Residue replacements in a nanobody designed against a sigma-70 region 2 domain protein

The target was the sigma-70 region 2 domain protein of Granulicella tundricola.

Target sequence: MSTAGVFAQSDAILFARVQAGDEKVMGLLYDLYSSVVYSIALAVVSSTDNAEDVLHETFMQLWREPTSFALRDGSLKASLATSTFRRAVQVRDKYQAAAFTASKNKEETL

Starting nanobody, numbered sequentially along the chain: EVQLQASGGGFVQPGGSLRLSCAASGAPFLLYDMGWFRQAPGKEREFVSAIRWLEGGDHYYADSVKGRFTISRDNSKNTVYLQMNSLRAEDTATYYCAWIDSRYSSGDKIYWGQGTQVTVSS

Folding the sequences together gives this model.
Amino acid sequence: MSTAGVFAQSDAILFARVQAGDEKVMGLLYDLYSSVVYSIALAVVSSTDNAEDVLHETFMQLWREPTSFALRDGSLKASLATSTFRRAVQVRDKYQAAAFTASKNKEETL
Amino acid sequence: EVQLQASGGGFVQPGGSLRLSCAASGAPFLLYDMGWFRQAPGKEREFVSAIRWLEGGDHYYADSVKGRFTISRDNSKNTVYLQMNSLRAEDTATYYCAWIDSRYSSGDKIYWGQGTQVTVSS
Repeated sequence: MSTAGVFAQSDAILFARVQAGDEKVMGLLYDLYSSVVYSIALAVVSSTDNAEDVLHETFMQLWREPTSFALRDGSLKASLATSTFRRAVQVRDKYQAAAFTASKNKEETL
Repeated sequence: EVQLQASGGGFVQPGGSLRLSCAASGAPFLLYDMGWFRQAPGKEREFVSAIRWLEGGDHYYADSVKGRFTISRDNSKNTVYLQMNSLRAEDTATYYCAWIDSRYSSGDKIYWGQGTQVTVSS
């Protein structure tokens, strides 16, 4: 008998519990998927502080606006990965723009 | 709806110890910074201690309690603790558990529970 036959609840069931306002299921989802979410975020932003922000924002969005996630092919993991990548790119792009502006300002004062 | 229940207050002599607990519900505890504030009669509510949401994250203390108080959290029990040692009369106050959402850009959004009374007197 495989471990898949001795179940933790499926992504669909866990996601339905989030939609029902079961805040304790967020701990289960964090345990299951935080490592994947963090790894994706860090690969894009290359900053631990920014990756932690992306991690935090992704799970907060899941809690606050679960309807913004879709269970494509029944996988919440895949939806979290997609959301993480999109958010990490946005964070990276904002950081790069801010760093460029700060560099120009520093040159002007010299 | 976020609910916070602080407990563990009481009467204690100077030099004694108390452990405060605050159970939280209504939102995912593990995603929030938690803290303790206190208010003595006729004074402003003041910061005591805070602990970050991320496991292994930073702990913060007001200078007046540093070295005597220890904040901790147990995400499996949705509970934050304040271990108070070497208590002094000046620690007498109502202690409030705080649920801090530090992601808001204009400042932290803070949710307050009901307080628990700590009285340090001989």

All structures and effects on binding were computed from predicted interfaces, and none was measured.

1. The first mutant carried G26->K in the nanobody's CDR1, where the glycine backbone formed a hydrogen bond with target E23. Introducing G26->K was predicted to lower binding. The mutant could not be placed reliably on the target, so its contacts were unknown. In this version of the loop, glycine's backbone freedom may have mattered more than a positive charge near E23.

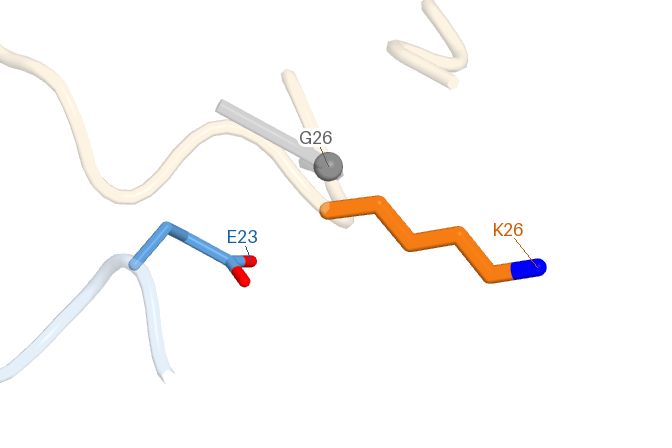
G26->K overlaid on the earlier pose near target E23, with the old side chain in gray, the new one in orange and target residues in blue. These views use one predicted model apiece and draw its polar contacts as dashes; the text counts only contacts that most of the models share.

2. A27->S altered the next CDR1 residue, which only grazed target E23 and W63. The predicted affinity was compromised. No dependable pose emerged. A hydroxyl may have been less welcome than a methyl beside the tryptophan, although such slight contacts explained little.

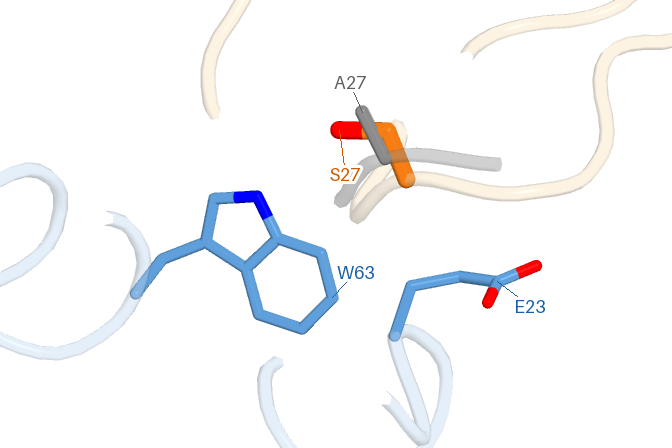
A27->S overlaid on the earlier pose, with target E23 and W63.

3. P28->Y + L54->Y changed two loops. P28 in CDR1 rested against target E23, M26 and W63, and L54 in CDR2 against target E52. The computed effect on binding was detrimental. The arrangement of the complex became uncertain. Either aromatic ring could have crowded its site, and losing proline could have loosened CDR1, but the two replacements were not separated.

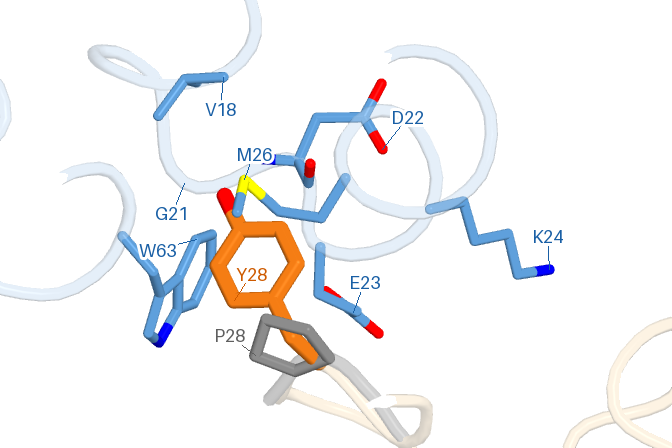
P28->Y overlaid on the earlier pose, with target residues including E23, M26 and W63.

4. L31->Q + Y32->D replaced adjacent CDR1 residues. L31 lay against target H56, F59 and M60 and hydrogen-bonded to H56 through its backbone, while Y32 also touched M60. The computational call was worse. The model found no convincing placement. Polar and charged groups were probably poor partners for this largely hydrophobic patch, though neither replacement could be blamed individually.

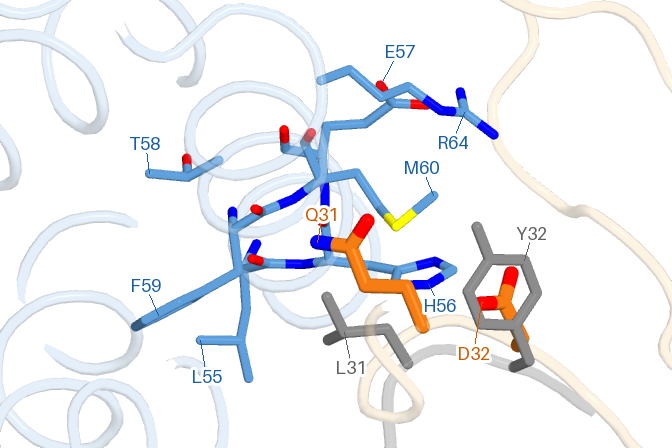
L31->Q + Y32->D overlaid on the earlier pose, with target residues including H56, F59 and M60.

5. G26->E returned to the glycine whose backbone bonded to target E23. When introduced into this binder, it impaired predicted binding. Again the pose was unresolved. Repulsion from E23 was possible, but lysine had also fared poorly, so the loss of glycine from the starting loop was the simpler explanation.

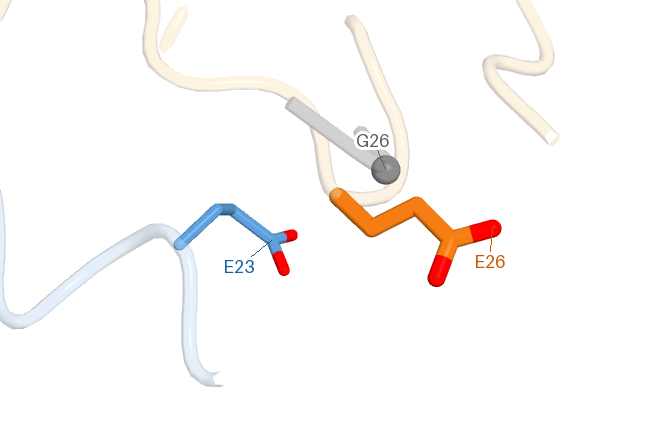
G26->E overlaid on the earlier pose, with target E23.

6. P28->A + R103->I combined a replacement of the proline facing target E23, M26 and W63 with one in CDR3. R103 contacted target H56, E57 and M60 and formed a salt bridge with E57, but sat near the like charge of target R64. The mutant's predicted affinity seemed lower than that of the running best. No trustworthy complex was obtained. Both the proline ring and a salt bridge had been removed, and their contributions could not be distinguished.

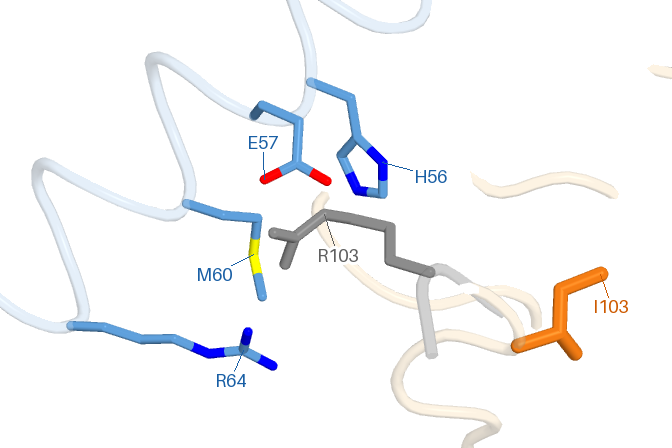
R103->I overlaid on the earlier pose, with target H56, E57, M60 and R64.

7. P28->V changed only the proline lying against target E23, M26 and W63. Introducing it was expected to lower binding. The mutant had no well-defined position on the target. Valine is nonpolar and similar in size, so proline's ring shape or its restraint on the backbone probably mattered, consistent with the tyrosine and alanine mutants.

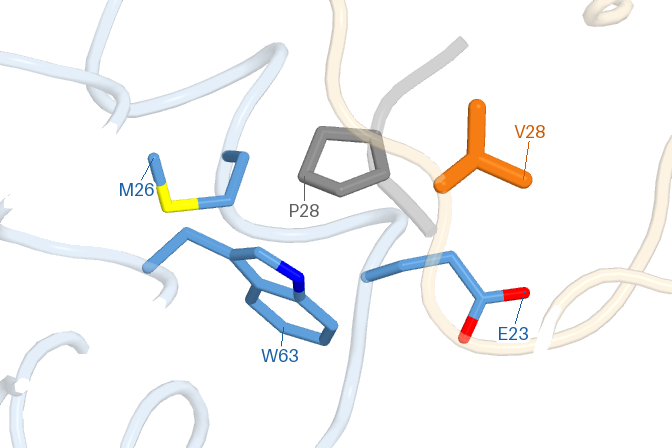
P28->V overlaid on the earlier pose, with target E23, M26 and W63.

8. A27->I + L31->H altered the alanine at the edge of target E23 and W63 and the leucine against target H56, F59 and M60. Predicted affinity fell into the compromised class. New contacts could not be assigned. Isoleucine may have been too bulky, or histidine, like glutamine, too polar for the leucine's site.

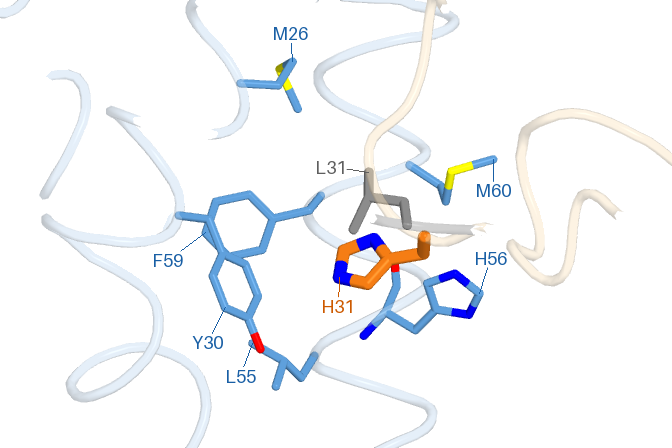
L31->H overlaid on the earlier pose, with target residues including H56, F59 and M60.

9. Y104->F removed the hydroxyl from a CDR3 tyrosine that brushed target R64. The modelled effect on binding was about neutral. F104 made no persistent contact with the target, suggesting that the hydroxyl contributed little. The starting design remained the running best.

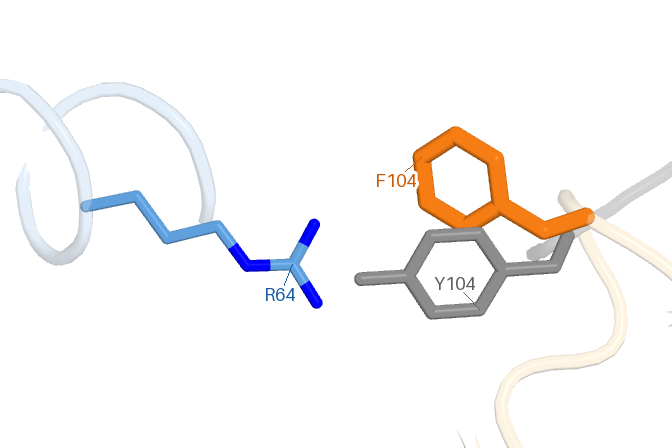
Y104->F, with target R64.

10. G26->N + A27->K replaced the glycine bonded to target E23 and the alanine lightly touching target E23 and W63. The predicted call for the pair was worse. The binding geometry was left uncertain. The result matched earlier replacements at both positions and suggested that this stretch of the starting CDR1 was easily disturbed.

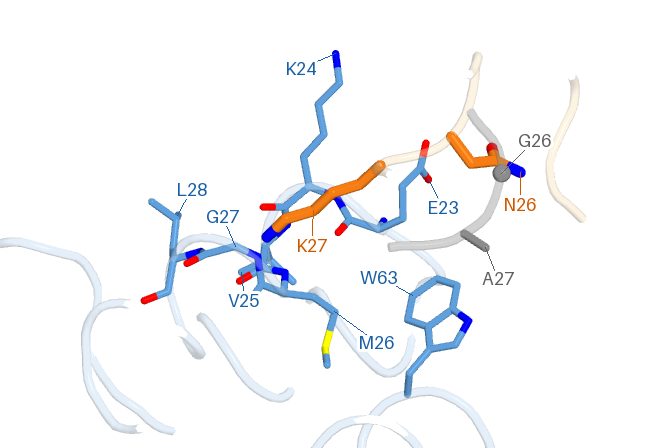
G26->N + A27->K overlaid on the earlier pose, with target residues including E23 and W63.

11. L30->F + D58->S changed a CDR1 leucine that lay against target G27 and Y30, and a CDR2 aspartate with no lasting target contact. Together they improved predicted binding, and the mutant became the running best. F30 retained the leucine's partners and also reached target M26, while S58 stayed off the target. A larger, flat ring plausibly covered more of the helix surface left open by target G27. Neither replacement was tested alone, however, and removing the aspartate's charge could also have contributed.

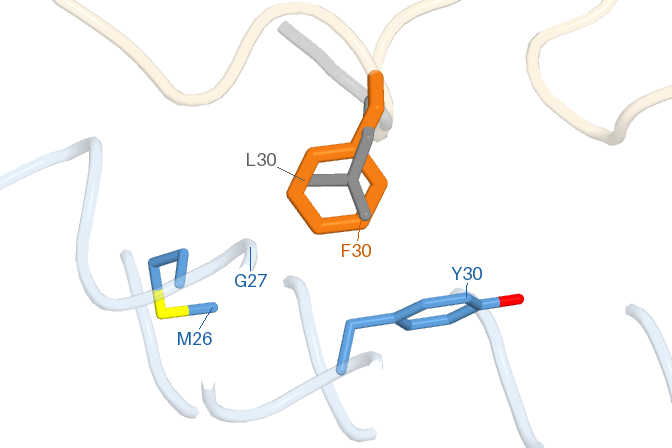
L30->F, with target M26, G27 and Y30.

12. G26->K was next made in the design carrying F30 and S58, where the glycine backbone still bonded to target E23. Its affinity was predicted to be higher than that of the running best, and the replacement was carried forward. The pose shifted, K26 only skimmed target E23 and W63, and binder A27 lost a contact with W63. These contacts did not explain the gain. Lysine may have offered loose attraction to E23 once the loop was better anchored, but the reversal from mutant 1 mainly showed that its effect depended on the rest of the binder.

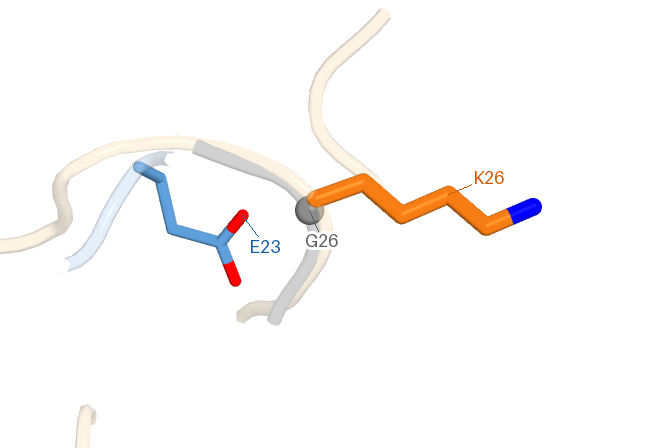
G26->K, with target E23.

13. W53->E + L54->R replaced neighboring CDR2 residues. W53 was nestled against target Y30, L55 and H56 and hydrogen-bonded to H56, while L54 touched target E52. Introducing the pair was predicted to lower binding sharply. No credible pose remained. Losing the tryptophan's broad surface and hydrogen bond was a likely cause, and any attraction between arginine and E52 did not appear to compensate, although neither replacement was isolated.

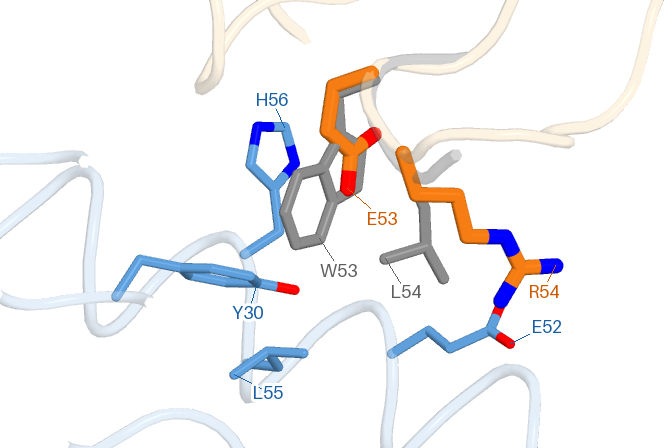
W53->E + L54->R overlaid on the earlier pose, with target Y30, E52, L55 and H56.

14. R103->T shortened the CDR3 arginine, which in the running best touched target E57 and remained close to target R64. Predicted affinity improved, and this mutant became the running best. T103 fitted against target H56, E57 and M60 and hydrogen-bonded to R64. Binder D101 gained contact with target M60, and binder Y104 with target R64. The small, neutral residue probably relieved repulsion and let CDR3 settle closer. Isoleucine in mutant 6 had also removed the charge, but it lacked a hydroxyl and was accompanied by a proline replacement.

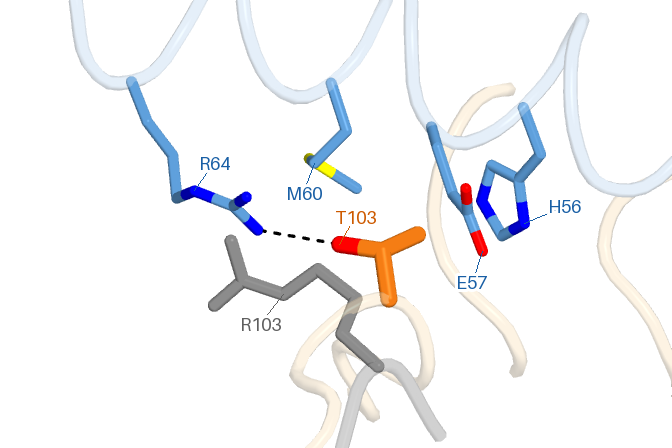
R103->T, with target H56, E57, M60 and R64.

15. K26->N + R52->N changed the CDR1 lysine on the fringe of target E23 and W63, and a CDR2 arginine that formed a salt bridge with target D53. The computed effect was strongly detrimental. The complex could not be modelled with confidence. Loss of the salt bridge was a plausible cause, but both replacements removed positive charge near acidic target residues and either could have mattered.

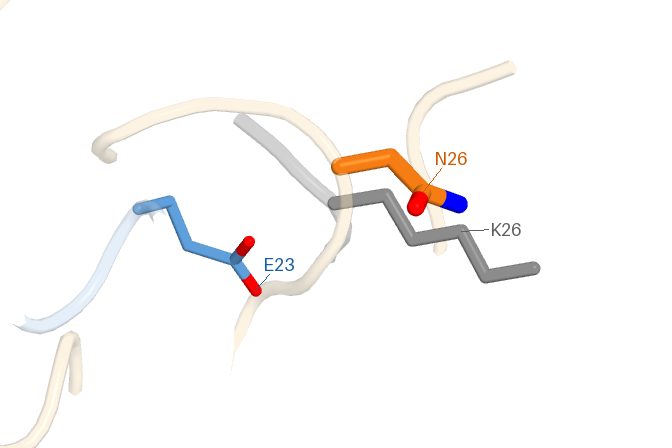
K26->N, with target E23.

16. D33->Y enlarged a CDR1 residue that made only marginal contact with target H56. The computational call was much worse. Y33 formed no stable target contact, and the pose moved, bringing binder L54 against target Y30. The bulky ring may have disturbed the loops, or the aspartate may have helped organize them; the contacts alone did not account for so large a loss.

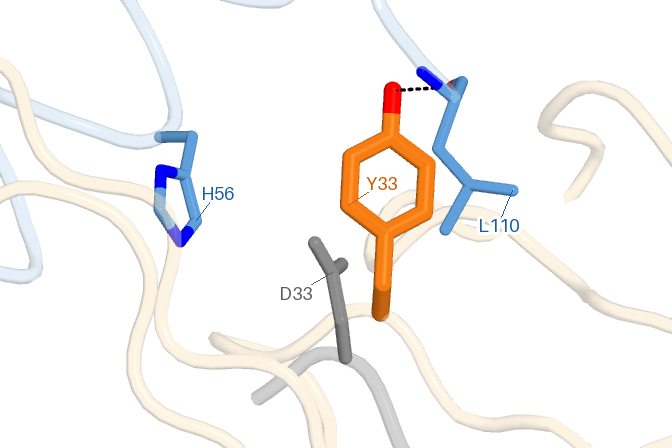
D33->Y, with target H56 and L110.

17. Y32->K replaced the CDR1 tyrosine resting on target M60. In this binder, it severely impaired predicted binding. The model gave no reliable pose. Together with the aspartate in mutant 4, this suggested that the methionine was better served by an aromatic ring than by a charge of either sign.

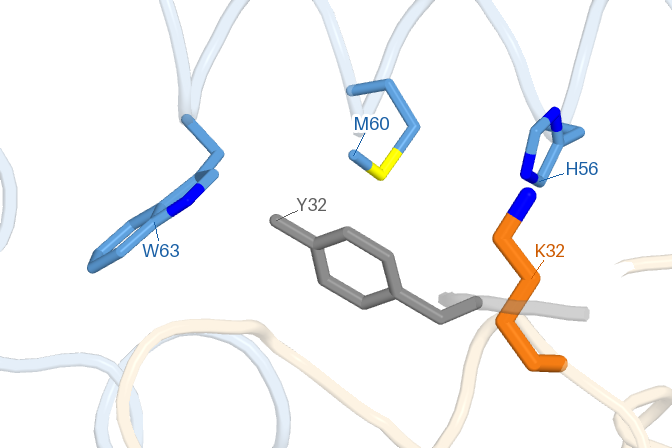
Y32->K overlaid on the earlier pose, with target H56, M60 and W63.

The best design overall was mutant 14, carrying G26->K + L30->F + D58->S + R103->T. It was predicted to bind far better than the starting nanobody, with moderate confidence in the modelled interface.

Final sequence: EVQLQASGGGFVQPGGSLRLSCAASKAPFFLYDMGWFRQAPGKEREFVSAIRWLEGGSHYYADSVKGRFTISRDNSKNTVYLQMNSLRAEDTATYYCAWIDSTYSSGDKIYWGQGTQVTVSS

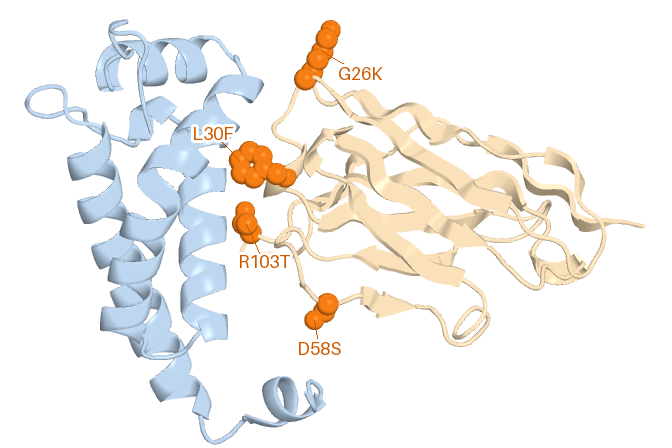
The final complex, with the target in pale blue, the binder in pale orange and side chains that differ from the start as orange spheres.

The predictions favored a binder that covered the target's helical surface with nonpolar and aromatic side chains. In CDR1, this meant proline at 28 against target E23, M26 and W63, phenylalanine at 30 over target M26, G27 and Y30, leucine at 31 against target F59 and M60 with its backbone bonded to H56, and tyrosine at 32 on M60. In CDR2, it meant tryptophan at 53 against target Y30, L55 and H56, and leucine at 54 beside target E52. Of these, only positions 28 and 32 were tested singly.

Around that core, the models favored complementary polar groups: binder R52 opposite target D53, binder D101 opposite target R64, and a small, neutral hydrogen-bonding residue at 103, also facing R64. Lysine at 26 was favored only once F30 and S58 were present, and the hydroxyl at 104 appeared dispensable when tested. The predictions argued against replacing binder P28 or A27, putting polar or charged side chains in place of L31, Y32 or W53, adding a bulky ring at 33, and leaving a positive charge next to target R64.